# Fitting an antibody to a SiaC family protein

A threonine at the start of a target helix lay beneath three side chains of the starting antibody. The target was a SiaC family regulatory phosphoprotein domain-containing protein from Chlorobiales, and the binder an Fv.

Target: MNNLSVNPTKTTPQISFNADSGVLEVSGQSYPESAVEFYQPIMDWLNQFFSNSTKQVELNFKLNYFNTSSSKCILNILRLFEKAHAEGKPVKVNWYHHEADEQMQETGEEFAEHLTMPFKVISFK

Starting design: VH: EVQLVQSGAEVKKPGESLRISCKGSGYTSNMVEFEWVRQMPGKGLEWMGDIFLRDSETNYSPSFQGHVTISADKSISTAYLQWSSLKASDTAMYYCARDDLFSEEEEDYWGQGTLVTVSS VL: DIVMTQTPLSLPVTPGEPASISCKSSQSLFNGFLGKNGLTWYLQKPGQSPQLLIYWASNLASGVPDRFSGSGSGTDFTLKISRVEAEDVGVYYCQNSFDDIKTFGQGTKLEIK

Computed backbone of the complex, before any changes:
């Protein structure tokens, strides 16, 4: 299946999903006018990916900001991975935050508390 | 156990300012929305707006935009509704409700209401 | 804003009989991302705060008796009570919970006749 690549905008993150490596990345910031419209193709790609593959999948979030509507979409993406984990698929999530960004750290920890799949909160300089 | 406790009833005069509060307890999370709902005497429910506690992002009903301010203090899990200048037509019951991002159910918890009476 | 229209506005019912309330929205409430309709039902009993009955158009909230059911999709939604009991008296509201700007219907007052 094809990779998913979406260039960032002022209000939407960069999407870099590599089907061959299983390395999936969301980076930048997210406050689109319609989060549902932005994230719909991402969810469609993920559903197809999980239908076609059993390789290990690593989902990396490198966000410095996201709004409430994006939070809801992100949670539903994470729930798709949680379902895949429950079905025995090898998934993990890495949640990156700048070391000074306490809010993003706390957000990652709150997501991790509600999930059972491998989920790491990772600080960087 | 989650509870929403609103501030007590208020009796005010037109032109006065007011801030009422809604405090959540029994569960700590910043990934929640607090919503304000007005009910005028003998009337139906009117959605006024909400605030996401984590980042204080607000939405307002067009009918209330510019007439009220919604704010929050996430350190004490409290949302606020305030007027800079009350009108007699602001006489109503004001409810808060809370919706957790991680909950499947919408607006699971409601406060007891705050009666605001504005008369000269 | 999405306009929510309830019918009827007044609903006198004999205990033990079924009841049905219609809610129509001015725009579709279907969320294609989630595959669900953003339509919520509340009951406000006399002298009480509103309470959640139904979320996502058809899901019963915790503690709500199974004589309540919700159905519909897009713009047309229905709340049904299979057998009305005295404790069901109050005002029923549908709410658009699809949009960032929420809106309530006018309310349907259910009374025992």
């Amino acid at each position: 299946m094809n990779n998913l690549s979406v260039n960032p905008t002022k209000t939407t993150p960069q999407i870099s999903f590599n089907a061959d490596s299983g390395v999936l990345e969301v980076s930048g910031q997210s406050y689109p006018e319609s989060a549902v419209e932005f994230y719909q193709p991402i969810m469609d790609w993920l559903n197809q990916f999980f239908s076609n593959s059993t390789k290990q999948v690593e989902l990396n979030f490198k966000l410095n900001y996201f709004n409430t509507s994006s939070s809801k979409c992100i949670l539903n993406i994470l729930r798709l991975f949680e379902k895949a984990h429950a079905e025995g698929k090898p998934v993990k999530v890495n949640w990156y935050h700048h070391e000074a960004d306490e809010q993003m750290q706390e957000t990652g920890e709150e997501f991790a508390e509600h999930l059972t799949m491998p989920f790491k909160v990772i600080s960087f300089k | 156990e989650v509870q929403l406790v609103q501030s007590g009833a208020e009796v005010k005069k037109p032109g006065e300012s007011l801030r009422i509060s809604c405090k959540g307890s029994g569960y700590t999370s910043n990934m929640v929305e607090f919503e304000w709902v007005r009910q005028m005497p003998g009337k139906g429910l009117e959605w006024m707006g909400d605030i996401f506690l984590r980042d204080s992002e607000t939405n307002y009903s067009p009918s209330f935009q510019g007439h009220v301010t919604i704010s929050a203090d996430k350190s004490i899990s409290t949302a606020y509704l305030q007027w800079s200048s009350l009108k007699a037509s602001d006489t109503a019951m004001y409810y808060c409700a809370r919706d957790d991002l991680f909950s499947e159910e919408e607006e699971d918890y409601w406060g007891q209401g705050t009666l605001v009476t504005v008369s000269s | 804003d999405i306009v929510m229209t309830q019918t009827p506005l007044s609903l006198p019912v004999t205990p033990g009989e079924p009841a049905s309330i219609s809610c129509k929205s001015s725009q579709s409430l279907f969320n294609g991302f989630l595959g669900k309709n953003g339509l919520t039902w509340y009951l406000q009993k006399p002298g009480q705060s509103p309470q959640l009955l139904i979320y996502w158009a058809s899901n019963l909230a915790s503690g709500v008796p199974d004589r309540f059911s919700g159905s519909g999709s897009g713009t047309d939604f229905t709340l049904k009570i299979s057998r009305v009991e005295a404790e069901d008296v109050g005002v029923y509201y549908c709410q658009n919970s699809f949009d960032d700007i929420k809106t309530f219907g006018q309310g349907t007052k259910l009374e025992i006749k």

Nothing was measured: all structures and binding effects were computed. Binder residues are marked HC (heavy chain) or LC (light chain) and numbered sequentially along each chain; unmarked residues are the target's. Each step edited the template, the best design so far.

## The heavy loops and the light-chain contact patch

With aspartate in place of HC Tyr27 and asparagine in place of HC Arg54, the modelled complex seemed far more loosely bound. The tyrosine had only grazed His114, while the arginine, in CDR-H2, had hydrogen-bonded to the Phe66 backbone and rested against Phe66 and Gln103. No reliable pose emerged to explain the loss.

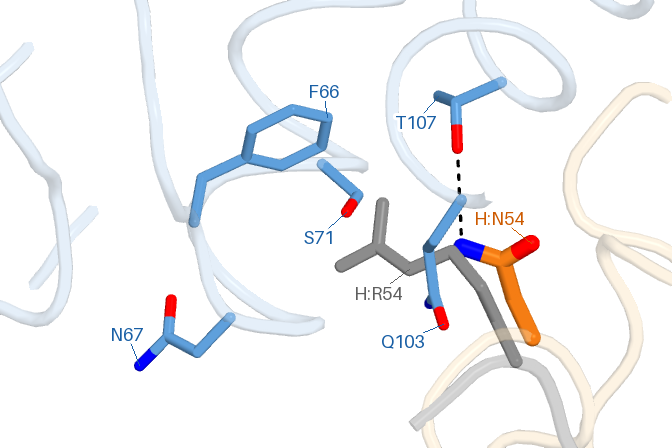
Asparagine in place of HC Arg54 near Phe66 and Gln103, with the old side chain gray, the new orange and target residues blue. Throughout, dashed lines are the polar contacts of just the one model drawn; a bond that most other predictions lack is treated as absent in the text.

Once tryptophan replaced HC Ser29 and valine replaced LC Phe33, the predicted grip was about as tight as the template's. Tryptophan traded a hydrogen bond to Glu110 for one to His114 and added packing. Valine, in CDR-L1, still touched Val36, Tyr39, Met43 and Cys73 but fell short of Asn76. The template stayed.

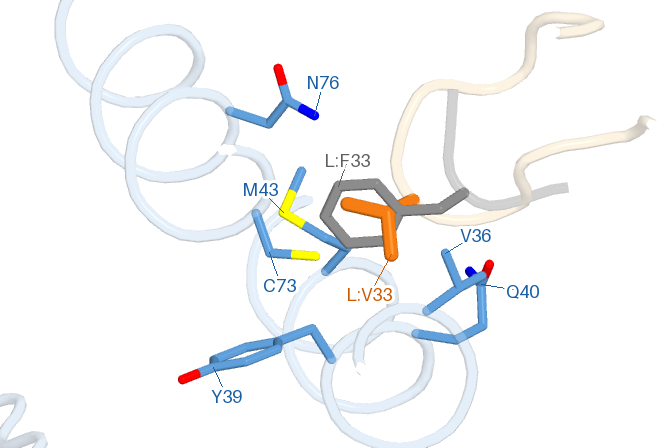
Valine in place of LC Phe33, with Val36, Tyr39, Met43 and Asn76.

The variant with tryptophan in place of both HC Tyr27 and HC Phe102, plus isoleucine in place of HC Glu104, brought no predicted gain or loss. HC Trp27 made no lasting contact. In CDR-H3, HC Trp102 kept the packing against Leu75, Glu110, Phe111 and His114 and reached Leu115, while isoleucine gave up a salt bridge to Arg79. These effects may have cancelled.

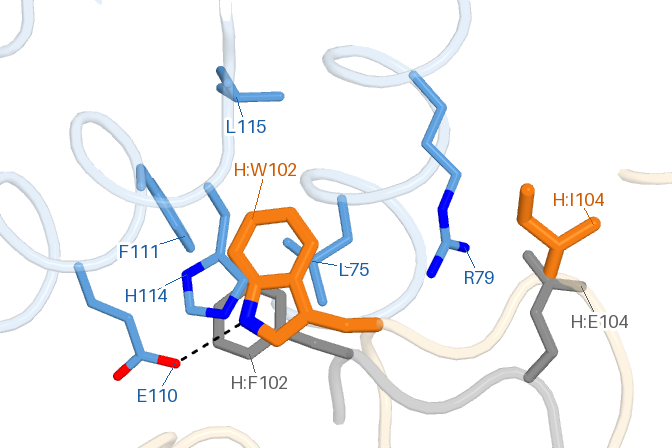
Tryptophan in place of HC Phe102 and isoleucine in place of HC Glu104, with Leu75, Arg79 and Phe111.

Glutamine in place of HC Met31 and asparagine in place of HC Phe102 gave what was likely a far poorer binder. Both original side chains had lain against Phe111. The model found no convincing pose, but polar amides plausibly made poor covers for that oily surface.

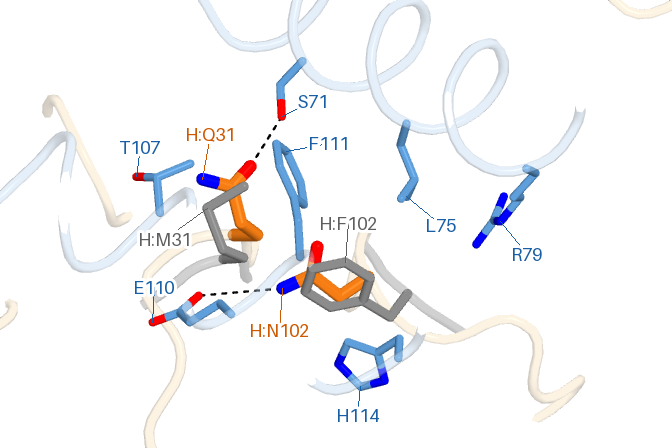
Glutamine in place of HC Met31 and asparagine in place of HC Phe102, with Leu75, Thr107 and Phe111.

## Around Phe66 and Thr68

Tyrosine in place of HC Arg54, with leucine in place of LC Phe33, was computed to be strongly unfavorable for binding. Tyrosine held Gln103 but lost Phe66, and HC Asn30 lost its backbone hydrogen bond to Glu110. Leucine kept every old contact except Asn76, which cast more suspicion on the heavy-chain edit.

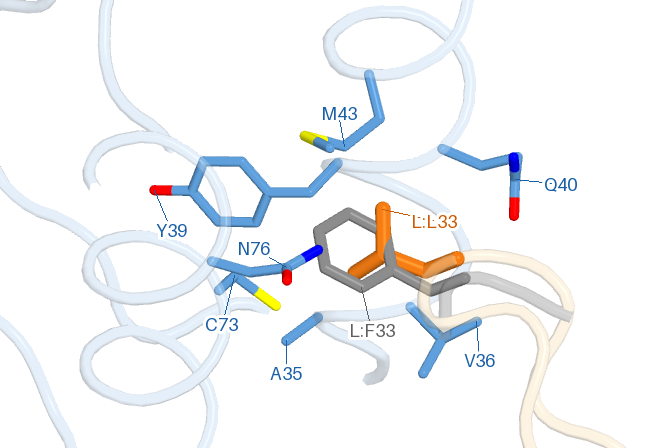
Leucine in place of LC Phe33, with Val36, Tyr39, Gln40 and Met43.

Relative to the template, aspartate in place of HC Asn30 and glutamine in place of both HC Arg54 and HC Glu57 made the predicted interaction far weaker. The aspartate sat near the like-charged Glu106. HC Gln54 bonded to Gln103 and Thr107 but left Phe66, and HC Gln57 lost both hydrogen bonds to Thr68. Any of these could have hurt.

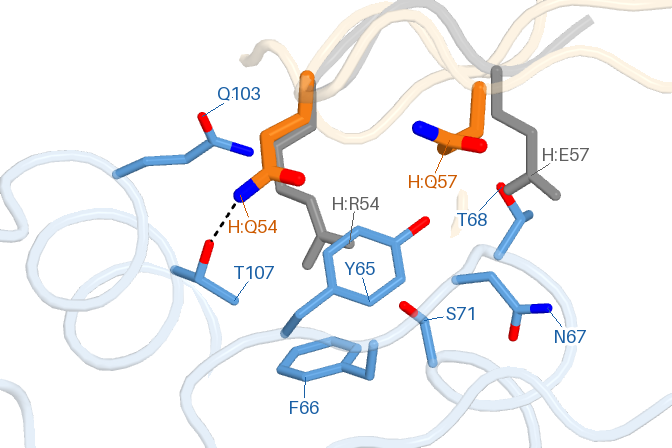
Glutamine in place of HC Arg54 and HC Glu57, with Phe66, Thr68 and Gln103.

With glycine in place of HC Glu104 and leucine in place of LC Phe33, the modelled complex seemed about as tightly bound. The Arg79 salt bridge vanished, and leucine packed only against Gln40, Met43 and Cys73. Apparently neither the bridge nor the ring was essential, though the template stood.

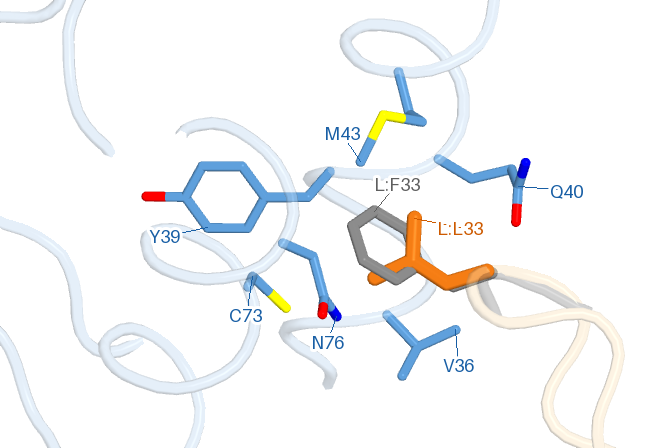
Leucine in place of LC Phe33, with Gln40, Met43 and Cys73.

Once glycine replaced HC Phe52 and tyrosine replaced HC Arg54, the binder was expected to grip more loosely. Glycine removed the ring covering Thr68, and tyrosine again missed Phe66. HC Asp55 took over hydrogen bonding to Thr68 from HC Glu57, evidently without making up the loss.

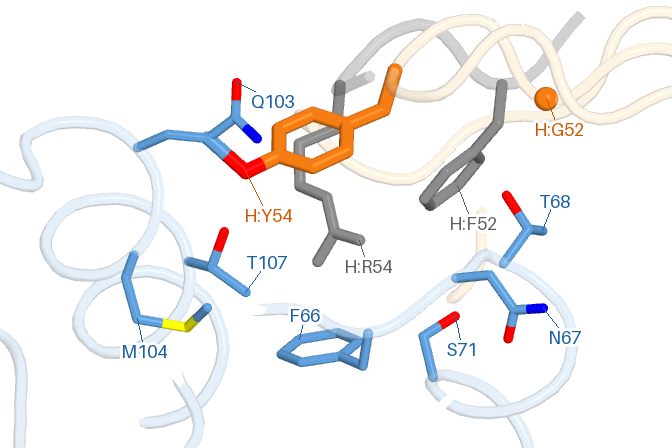
Glycine in place of HC Phe52 and tyrosine in place of HC Arg54, with Phe66, Thr68 and Gln103.

Asparagine in place of HC Asp55 yielded no computed gain or loss. Both side chains merely brushed Tyr65, Phe66, Asn67 and Gln103, so charge seemed to matter little here. None of the edits so far had been kept.

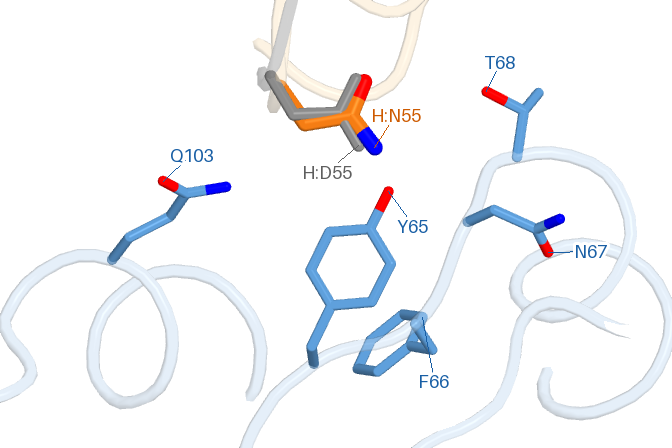
Asparagine in place of HC Asp55, with Tyr65, Phe66, Asn67 and Gln103.

## The helix carrying Lys72 and Asn76

Leucine in place of both HC Glu33 and LC Phe33 made a likely better binder, which became the template. The HC leucine still packed on Thr68 but dropped a salt bridge to Lys72; the LC leucine touched Val36, Gln40 and Met43. Burying a carboxylate may have cost more than the bridge repaid, although neither edit was tested alone.

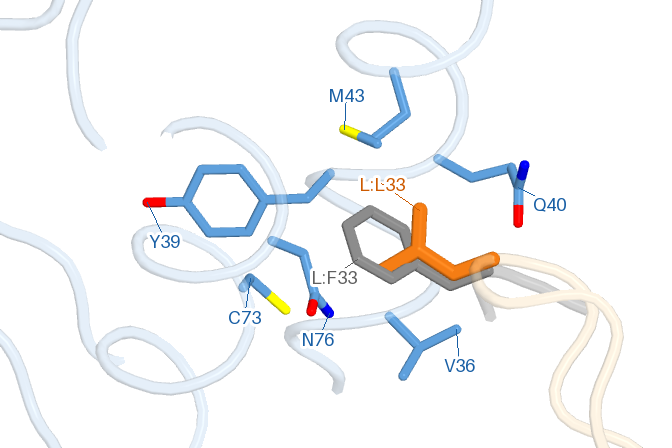
Leucine in place of LC Phe33, with Val36, Gln40 and Met43.

Glutamate in place of LC Leu34 was predicted to be favorable for binding and was carried forward. Leucine had simply leaned on Asn76, whereas glutamate hydrogen-bonded to it. The target's amide probably suited a polar partner better.

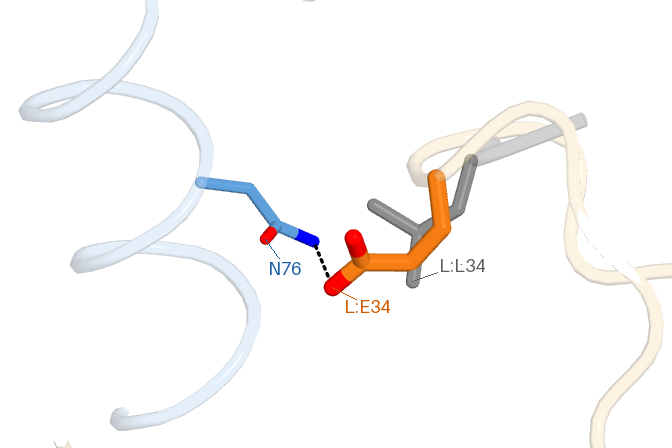
Glutamate in place of LC Leu34, with Asn76.

## The face from Gln103 to Glu110

Relative to this template, aspartate in place of HC Asn30 made the computed interaction far weaker. The backbone hydrogen bond to Glu110 disappeared, and the new carboxylate lay close to Glu106. With this edit now isolated, repulsion from the acidic helix was the likeliest explanation.

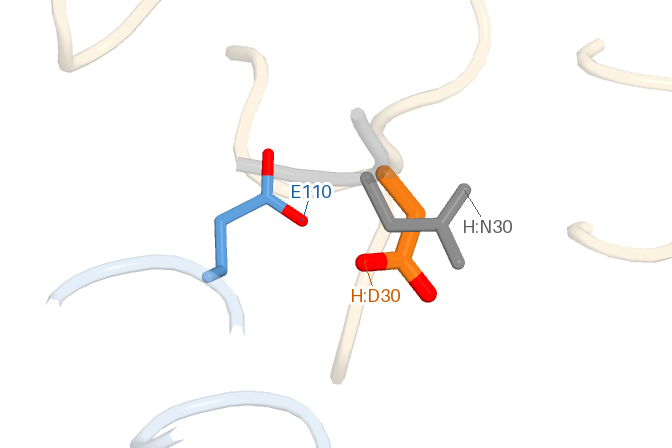
Aspartate in place of HC Asn30, with Glu110.

With serine in place of HC Arg54, the modelled complex seemed more loosely bound. Serine made a backbone hydrogen bond with Gln103 but lost Phe66, and HC Phe102 slipped off Glu110. Arginine's long reach and hydrogen-bonding tip appeared hard to replace.

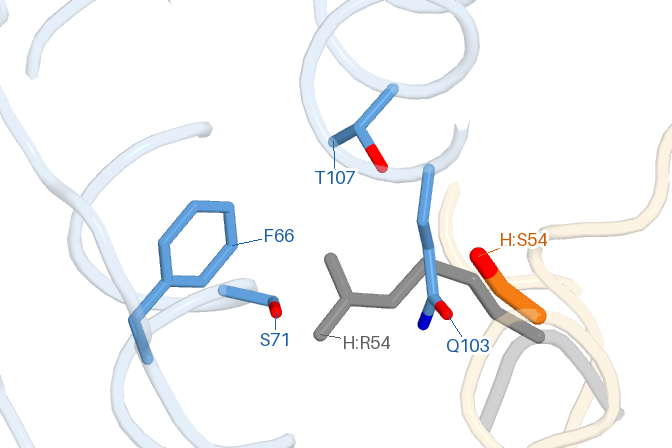
Serine in place of HC Arg54, with Phe66 and Gln103.

Once glutamine replaced HC Arg54 and lysine replaced HC Glu104, the predicted grip was looser than the template's. Glutamine also missed Phe66, and lysine found no stable partner where glutamate had paired with Arg79. Since that bridge had seemed dispensable earlier, losing arginine was the more probable cause.

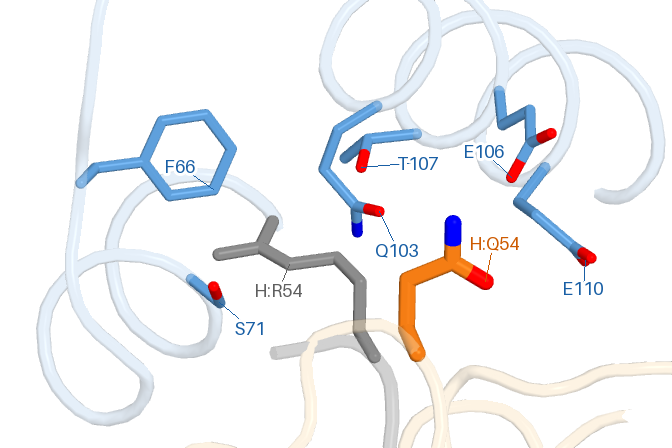
Glutamine in place of HC Arg54, with Phe66, Gln103 and Thr107.

The variant with phenylalanine in place of HC Asn30, isoleucine in place of HC Leu33 and aspartate in place of HC Glu57 was a keeper, predicted to bind better. Phenylalanine exchanged the backbone bond to Glu110 for packing on Glu106 and Thr107. Isoleucine stayed against Thr68, and the shorter aspartate lost contact with Asn67 but kept both hydrogen bonds to Thr68. The added packing may have helped, but the three edits shared the credit.

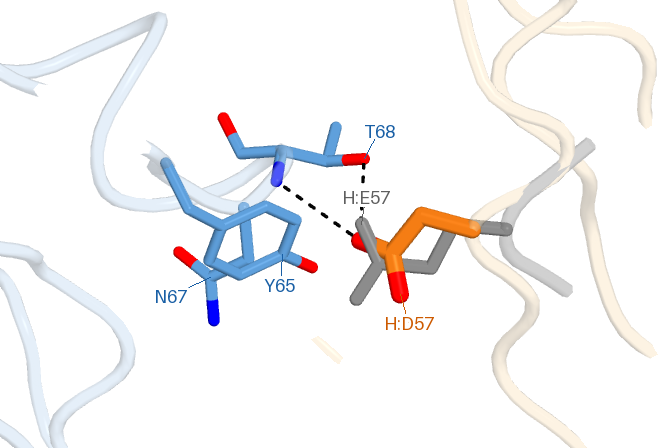
Aspartate in place of HC Glu57, with Asn67 and Thr68.

## The whole interface

That design was the best overall, with a confidently modelled interface and far better predicted binding than the start. It carried HC Phe30, HC Ile33, HC Asp57, LC Leu33 and LC Glu34.

Final design: VH: EVQLVQSGAEVKKPGESLRISCKGSGYTSFMVIFEWVRQMPGKGLEWMGDIFLRDSDTNYSPSFQGHVTISADKSISTAYLQWSSLKASDTAMYYCARDDLFSEEEEDYWGQGTLVTVSS VL: DIVMTQTPLSLPVTPGEPASISCKSSQSLFNGLEGKNGLTWYLQKPGQSPQLLIYWASNLASGVPDRFSGSGSGTDFTLKISRVEAEDVGVYYCQNSFDDIKTFGQGTKLEIK

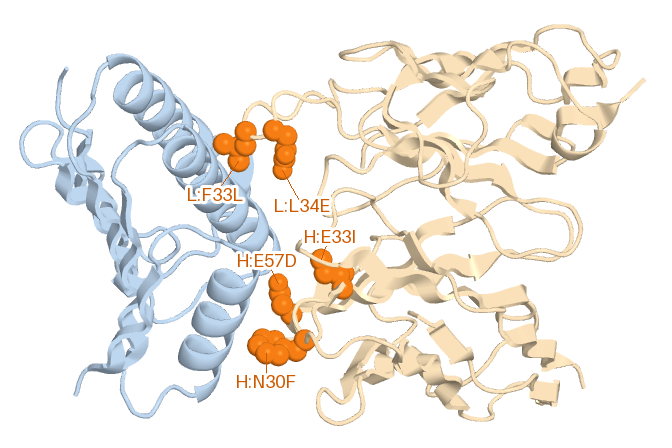
The final complex, with the target pale blue, the binder pale orange and side chains that differ from the start as orange spheres.

The predictions favored HC Arg54 reaching the Phe66 backbone; every design that replaced it fared worse. Around Thr68, they favored nonpolar side chains at HC 33 and HC 52 and a carboxylate at HC 57. Near Leu75 and Phe111, they favored hydrophobic cover from HC Met31 and an aromatic at HC 102. The patch around Val36 and Met43 accepted several nonpolar residues at LC 33, while Asn76 preferred a hydrogen-bonding glutamate at LC 34.

Salt bridges to Lys72 and Arg79 looked optional. The predictions argued against stripping the hydrophobic contacts, and against an acid at HC 30 beside Glu106, where the best design placed an uncharged ring.